Student: The target is bacterial L-ectoine synthase: MIVRTVDDLKGTKRDMRTRNWSSLRFLHREDGMGFTLTDTVLEAGMDQVIWYKNHLEACYCLEGEGTIEELSSGAVYELKPGTLYALNNHDRHRLRVRMRTHLICVFNPALVGGEVHDAEGSYPSA

The starting minibinder is: MKFDEEELAILRNLKRMAEALGDAEEVIKAILRPDFKFVDKLVKKVGLTKKEGDDISLLVHMTRDDGMTVEELVEFVKNLQ

A model of the two together, with the target as the first chain:
Amino acid sequence: MIVRTVDDLKGTKRDMRTRNWSSLRFLHREDGMGFTLTDTVLEAGMDQVIWYKNHLEACYCLEGEGTIEELSSGAVYELKPGTLYALNNHDRHRLRVRMRTHLICVFNPALVGGEVHDAEGSYPSA
Amino acid sequence: MKFDEEELAILRNLKRMAEALGDAEEVIKAILRPDFKFVDKLVKKVGLTKKEGDDISLLVHMTRDDGMTVEELVEFVKNLQ
């Protein structure tokens, strides 16, 4: 049985951040559930094309406002509270958000994740 | 891990950052840390756009999500044409 809180993840290898988004990974492949679940934030003004070729992804919007574009068709859908999108064909997509947007995302198969310091001693372990 | 031509173009831009610094491992680690100020300065120094820098950062993180180690990515970038 695994129990983790948001605070357990912050500042660890499970806390993954870029300028445009952050992703708190509650489950990695090593945890044995077969999927990853994340608490994901898209920062206001994010406009980025994303393509996870090796994982299916579904995301549920809790807060925020934007669009998701299916690049294969050019179809554009609203992203708002209560919206779910599922990338069931490993869909290359473009996310554009006008305000800070909060998602719960699931990946199948699970993300491997990484040690922040896989080179010898070059990164603080805290 | 197999990259398509668009991803290879992004990795060539990462290689430009690595060559400018003289240390591919430090560039990749700075992206993953993250060290936004350091990465932004290097992106600008090599003449890349903000969007190109964002695409590099995303791809580097995705390699970790797929299980490619930092060492493996460093080696790939060093040998990339």

All structures and binding effects here are computed predictions, not measurements.

Determine whether predicted binding rises after p.Asp65Pro/p.Thr69Phe. Binder Asp65, in helix 4, salt-bridges target Arg25 and hydrogen-bonds to Tyr52; binder Thr69 has no steady contact.

Tutor: No, predicted binding falls. Pro65 still lies against target Tyr52 but loses both side-chain bonds, and Phe69 gains no partner. Those losses, perhaps with proline straining the helix, are the likely cost.

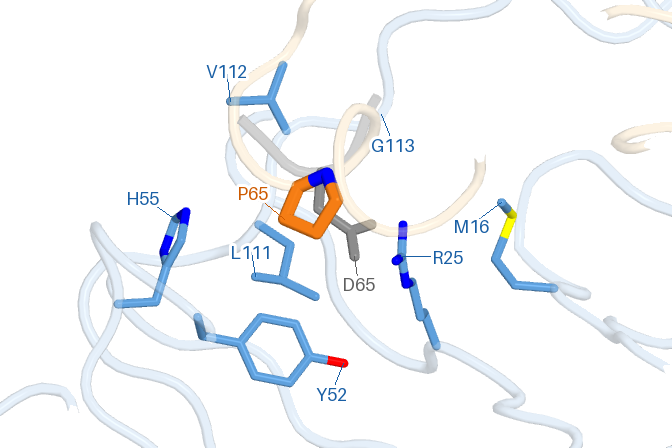
Binder p.Asp65Pro, old side chain gray and new orange, with target Arg25, Tyr52 and Val112 in blue. In every panel, a dashed line is a polar contact in that particular model; only those that persist from model to model count as bonds in the text.

Student: Tell me whether p.Pro34Ala/p.Asp66Ser is expected to bind better or worse. Binder Pro34 rests on target Arg17, and Asp66 hydrogen-bonds to target Asn54 and His55.

Tutor: Neither; predicted binding looks about equal. Ala34 keeps its contact, while Ser66 only grazes target His55 and Val112, suggesting the aspartate's bonds add little.

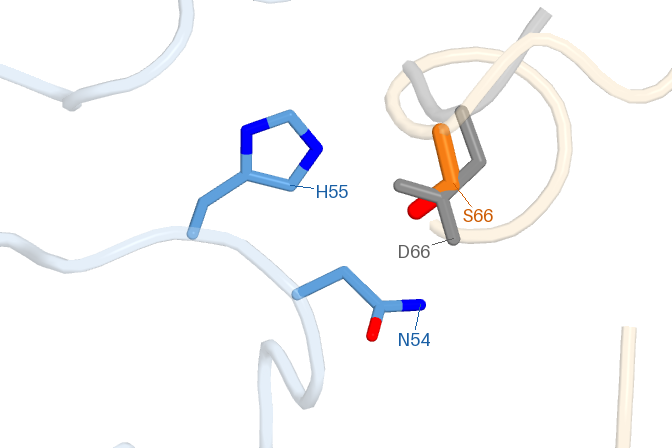
Binder p.Asp66Ser beside target Asn54 and His55.

Student: Is the target predicted to be bound less tightly after p.Asp65Trp/p.Asp66Leu, replacing the aspartates bonded to its Arg25, Tyr52, Asn54 and His55?

Tutor: Yes, far less tightly, by prediction. Trp65 spreads over target Met16, Trp21, Arg25, Tyr52 and Leu111, while Leu66 hardly engages. Added packing apparently cannot replace the polar bonds.

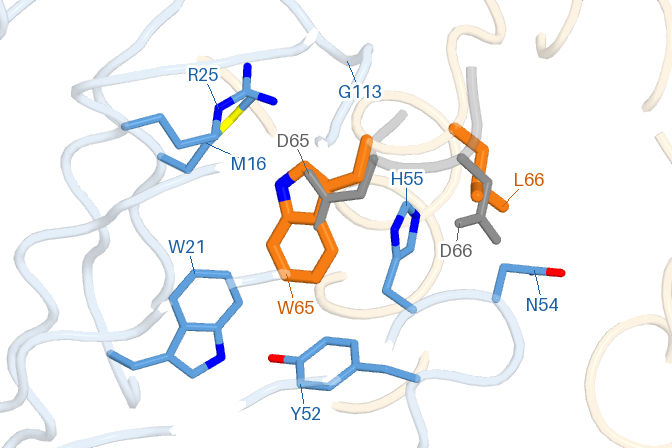
Binder p.Asp65Trp/p.Asp66Leu among target Trp21, Arg25, Tyr52 and His55.

Student: Does modelled binding rise after p.Lys37Glu/p.Asp66Glu? Binder Lys37 has no steady partner; Asp66 bonds to target Asn54 and His55.

Tutor: Yes, it is predicted to rise, and this variant becomes the template for further edits. Glu66 keeps those bonds and reaches target Tyr52 and the backbone of Lys53 and Asn54. Glu37 brushes target Arg19. Longer reach or better charge matching could be responsible.

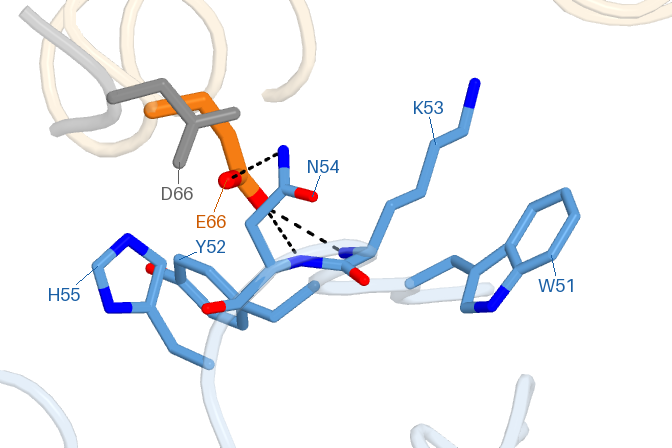
Binder p.Asp66Glu along target Trp51 to His55.

Student: Is p.Lys2Glu/p.Glu71Asp better or worse than the template? Binder Lys2's backbone bonds to target Lys53; binder Glu71 has no lasting contact.

Tutor: Neither; modelled binding is similar, so the template stays. Glu2 only skims target Lys53, and Asp71 meets target Asp118. Both positions seem peripheral.

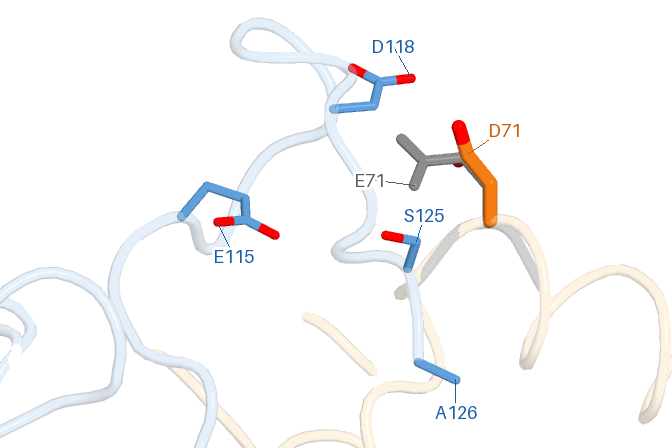
Binder p.Glu71Asp near target Glu115 and Asp118.

Student: Will computed binding be looser after p.Glu7Arg/p.His61Arg? Binder Glu7 salt-bridges target Lys53, and His61 sits against target Met16 and Trp21.

Tutor: Yes, much looser in the prediction. Arg7 bonds to target Trp51's backbone but puts positive charge beside Lys53. Arg61 leaves target Trp21 for Thr18 and the Arg17 backbone. Repulsion and altered packing may both contribute.

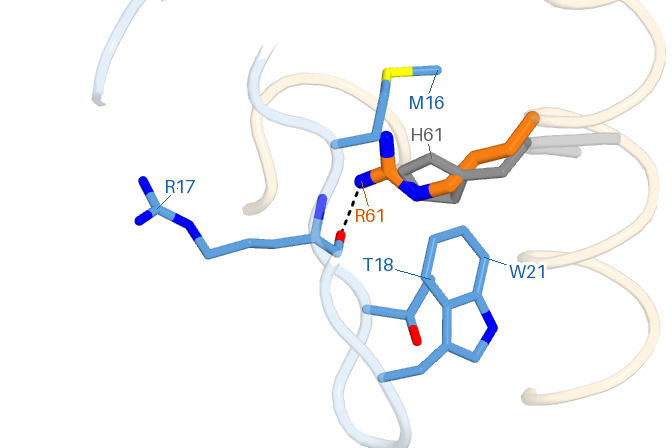
Binder p.His61Arg with target Met16, Arg17, Thr18 and Trp21.

Student: Determine whether predicted binding rises after p.Phe3Trp/p.Asp65Tyr. Binder Phe3 grazes target Lys53; Asp65 bonds to target Arg25 and Tyr52.

Tutor: No, computed binding falls. Trp3 remains marginal. Tyr65 presses against target Arg25, Tyr52, Phe107 and Leu111, but a neutral ring forms no salt bridge, which probably matters more.

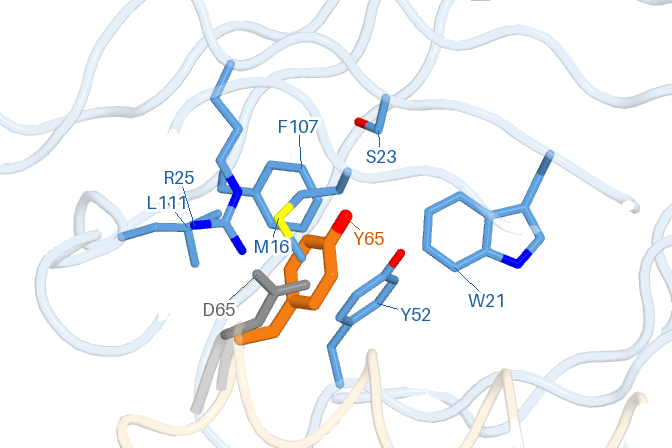
Binder p.Asp65Tyr among target Arg25, Tyr52, Phe107 and Leu111.

Student: Better or worse with p.Phe36Ser/p.Asp54Arg? Binder Phe36, in helix 3, covers target Thr18 and Arg19; Asp54, in helix 4, hydrogen-bonds to target Asn20 and Gln48.

Tutor: Far worse, as modelled. Both new residues make only glancing contact, and the binder shifts position. Losing aromatic packing and hydrogen bonds together plausibly unseats it.

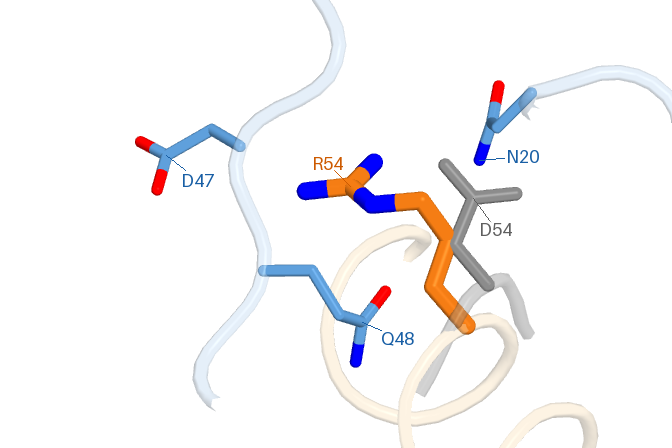
Binder p.Asp54Arg near target Asn20, Asp47 and Gln48.

Student: Is the target expected to be held less tightly after p.Leu32Lys/p.Asp65Val? Binder Leu32 leans on target Tyr123, and Asp65 pairs with target Arg25.

Tutor: Yes, the predicted hold is far weaker. Lys32 finds no stable partner, Val65 retains only packing against target Tyr52, and the binder moves. The lost hydrophobic contact may compound the lost salt bridge.

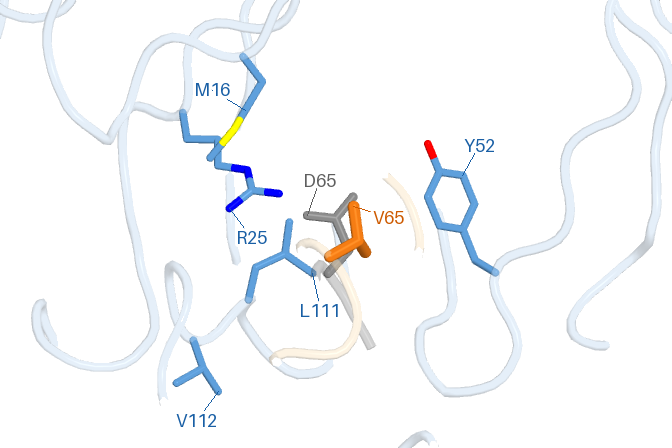
Binder p.Asp65Val with target Arg25, Tyr52 and Leu111.

Student: Does modelled binding rise after p.Phe3Tyr/p.His61Met? Binder Phe3 skims target Lys53; His61 contacts target Met16 and Trp21.

Tutor: No, predicted binding stays flat. Both replacements keep those contacts, suggesting that binder position 61 can pack here without histidine's ring.

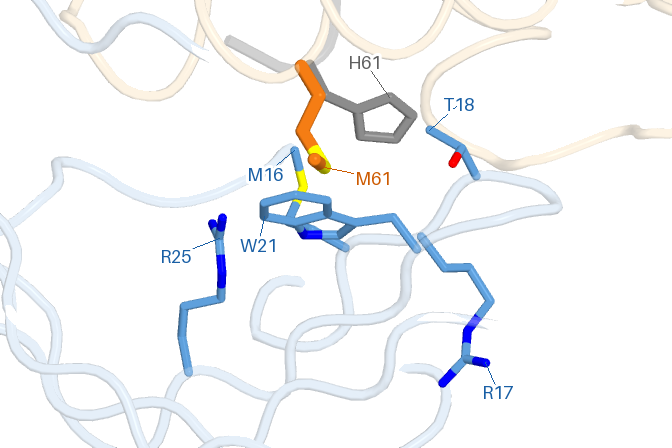
Binder p.His61Met beside target Met16 and Trp21.

Student: Tell me whether p.Glu7Gln/p.Arg33Phe is predicted to bind better or worse. Binder Glu7 pairs with target Lys53; the template's Arg33 has no steady contact.

Tutor: Neither; computed binding is about equal. Gln7 loses the bridge and Phe33 stays unengaged. Binder Asp4 now pairs with target Lys53, possibly compensating.

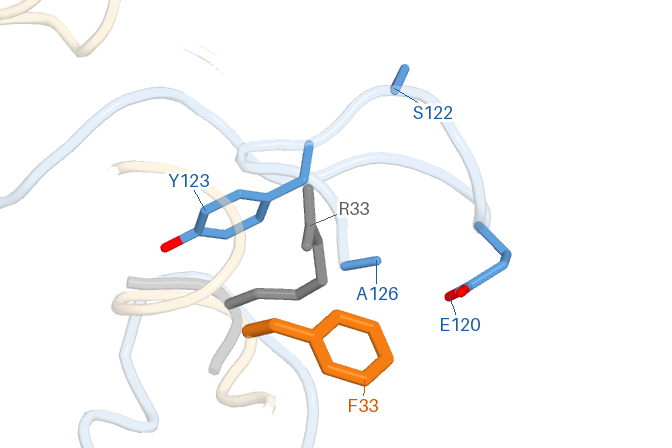
Binder p.Arg33Phe with target Glu120 and Tyr123.

Student: Will modelled binding be less tight after p.Glu26Lys/p.Ser57Lys? Binder Glu26 lacks a steady partner, and Ser57 just brushes target Thr18.

Tutor: No, tighter by prediction, so this variant becomes the template. Lys57 lies against target Thr18, and binder Phe36 adds contact with target Arg17. Lysine's long chain may improve packing, though Lys26, while unpaired, could contribute through charge.

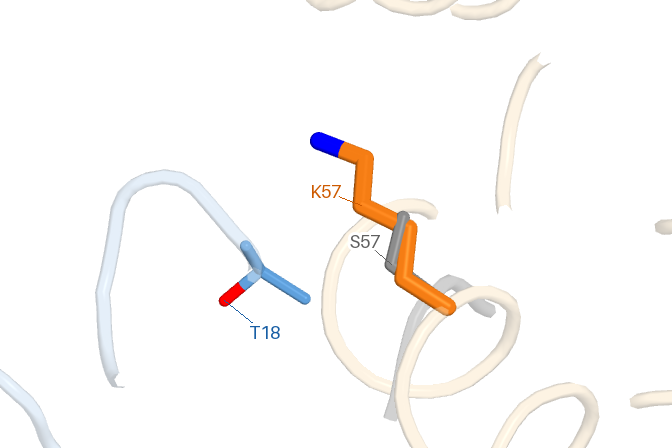
Binder p.Ser57Lys beside target Thr18.

Student: Determine whether predicted binding rises after p.Asp65Ala/p.Glu66His. Binder Asp65 bonds to target Arg25 and Tyr52, and Glu66 now only to target His55.

Tutor: No, modelled binding falls. His66 nestles against target Tyr52, Asn54 and His55, but that apparently does not offset Ala65's missing carboxylate.

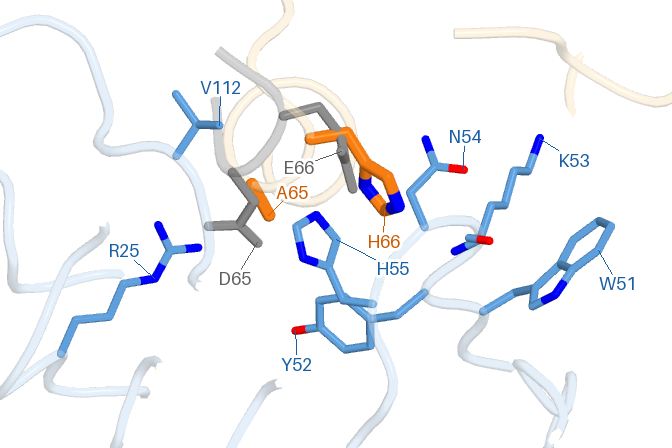
Binder p.Asp65Ala/p.Glu66His with target Arg25, Tyr52, Asn54 and His55.

Student: Is p.His61Pro/p.Asp65Glu better or worse? Binder His61 rests on target Met16 and Trp21; Asp65 holds target Arg25 and Tyr52.

Tutor: Far worse in predicted binding. Glu65 preserves the aspartate's bonds, while Pro61 loses target Trp21. Proline may distort helix 4, and the longer acid may fit poorly; this variant cannot separate them.

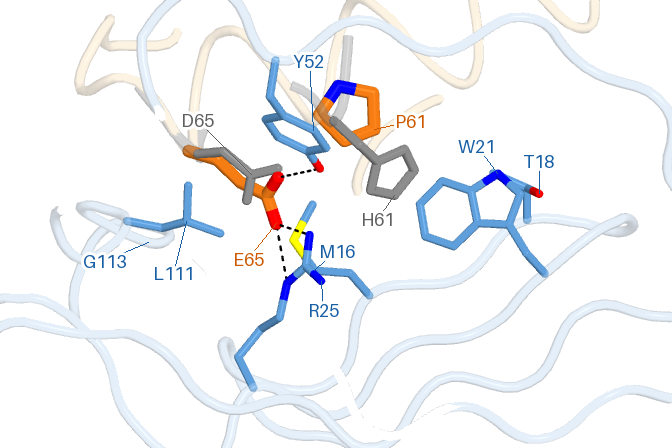
Binder p.His61Pro/p.Asp65Glu with target Met16, Trp21, Arg25 and Tyr52.

Student: Will the predicted grip loosen after p.Glu25Ile/p.Met62Glu? Binder Glu25 has no regular contact; Met62 lies against target Tyr52.

Tutor: Yes, it is expected to loosen. Ile25 stays unengaged and Glu62 still meets target Tyr52, so the contacts don't explain it. Partly burying a charge could be the cost.

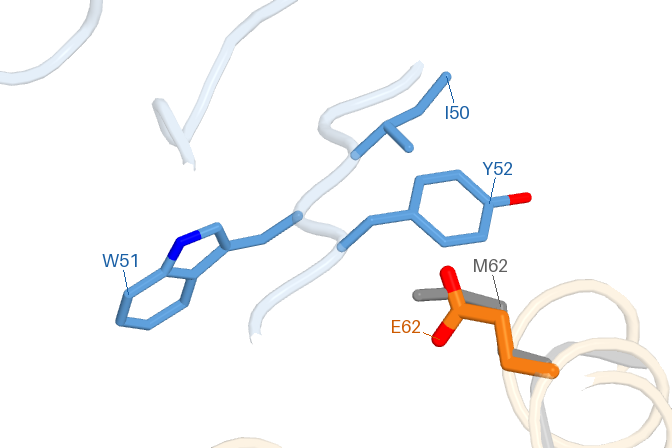
Binder p.Met62Glu near target Ile50, Trp51 and Tyr52.

Student: Does computed binding rise after p.Lys29Thr/p.Asp54His? Binder Lys29 salt-bridges target Glu120; Asp54 bonds to target Asn20 and Gln48.

Tutor: No, predicted binding falls. His54 keeps both hydrogen bonds, whereas Thr29 loses the bridge. That loss is a plausible cause, as is removing the negative charge at binder position 54.

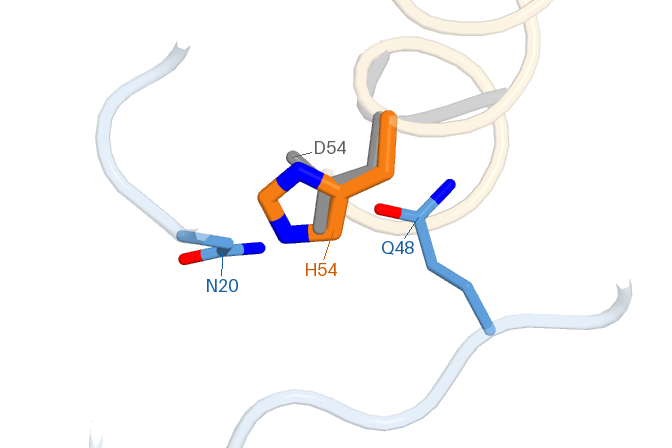
Binder p.Asp54His with target Asn20 and Gln48.

Student: Better or worse after p.Phe36Glu/p.Lys57Thr? Binder Phe36 spans target Arg17, Thr18 and Arg19; Lys57 touches target Thr18.

Tutor: Much worse, as computed. Thr57 keeps its contact, but Glu36 engages only target Arg19, bonding to its backbone. Losing the ring's broad packing seems likelier to blame, though neither edit appears alone.

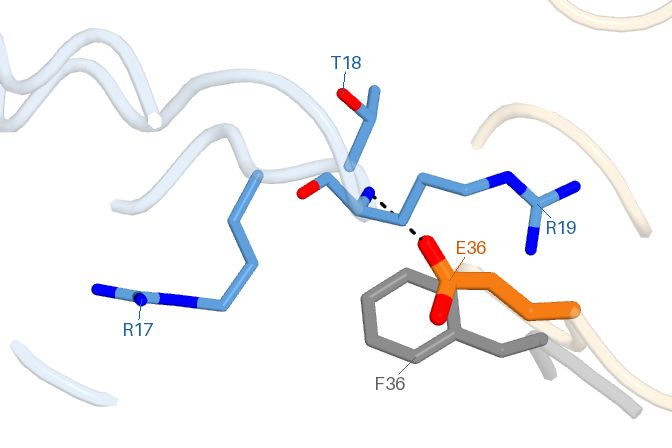
Binder p.Phe36Glu beside target Arg17, Thr18 and Arg19.

Student: Is the target predicted to be bound less tightly after p.His61Ser/p.Arg64Tyr? Binder His61 meets target Met16 and Trp21; Arg64 runs along target Gly113 to Glu115.

Tutor: No, about equally tightly in the prediction. Ser61 keeps both partners, and Tyr64 turns to target Met16, perhaps making up for the arginine's contacts.

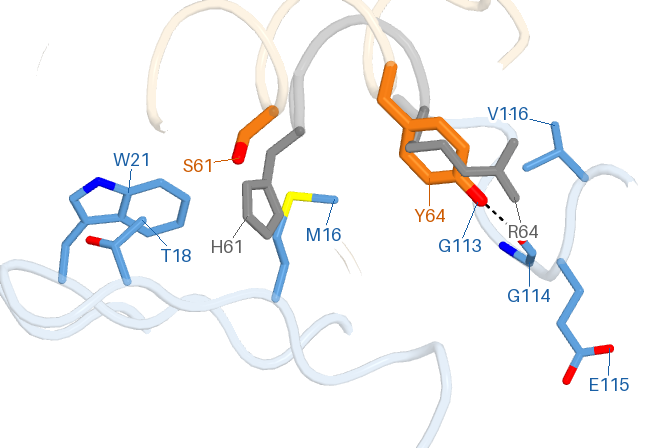
Binder p.His61Ser/p.Arg64Tyr with target Met16, Trp21 and Gly113 to Val116.

Student: Determine whether predicted binding rises when those same template residues, with the same contacts, undergo p.His61Pro/p.Arg64Ile.

Tutor: No, modelled binding falls. Pro61 still touches target Met16 and Trp21, but Ile64 has no steady partner, and binder Lys57 loses target Thr18. Helix distortion and lost contacts could both matter.

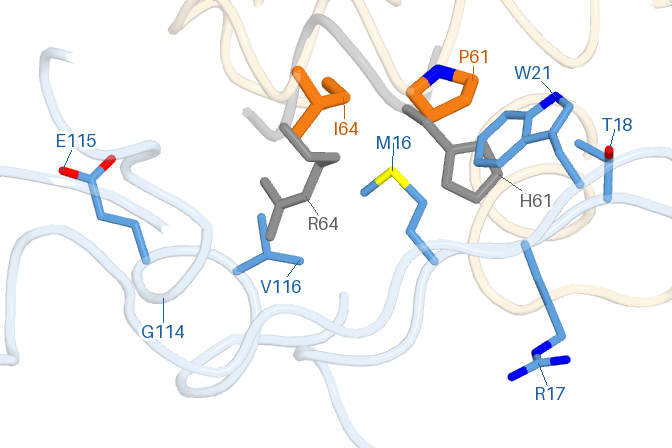
Binder p.His61Pro/p.Arg64Ile with target Met16, Thr18, Trp21 and Glu115.

Student: Which design is best overall?

Tutor: The template carrying p.Glu26Lys/p.Lys37Glu/p.Ser57Lys/p.Asp66Glu is predicted to bind far better than the start, with a confidently modelled interface: MKFDEEELAILRNLKRMAEALGDAEKVIKAILRPDFEFVDKLVKKVGLTKKEGDDIKLLVHMTRDEGMTVEELVEFVKNLQ

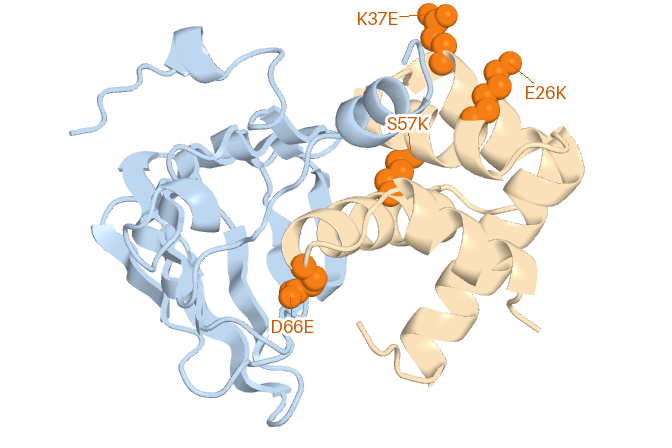
The final complex, target pale blue and binder pale orange, with side chains that differ from the start as orange spheres.

Student: What does this target want from a binder?

Tutor: The predictions favor an interface built on binder helix 4, with Asp65 bonded to target Arg25 and Tyr52. Every variant replacing that aspartate fares worse, though each carries a second edit. Along this helix they favor Asp54 bonding to target Asn20, Lys57 against target Thr18, hydrophobic Leu58 and Met62 on target Trp21 and Tyr52, and Glu66 reaching target His55. Binder position 61 appears to accept histidine, methionine or serine.

Elsewhere they favor aromatic Phe36 across target Arg17 to Arg19, hydrophobic Leu32, acids facing target Arg19, Lys53 and Arg92, and Lys29 opposite target Glu120. They argue against proline in helix 4, trading Asp65's bonds for bulk, a polar side chain at binder position 36, an acid at 62, and positive charge beside target Lys53.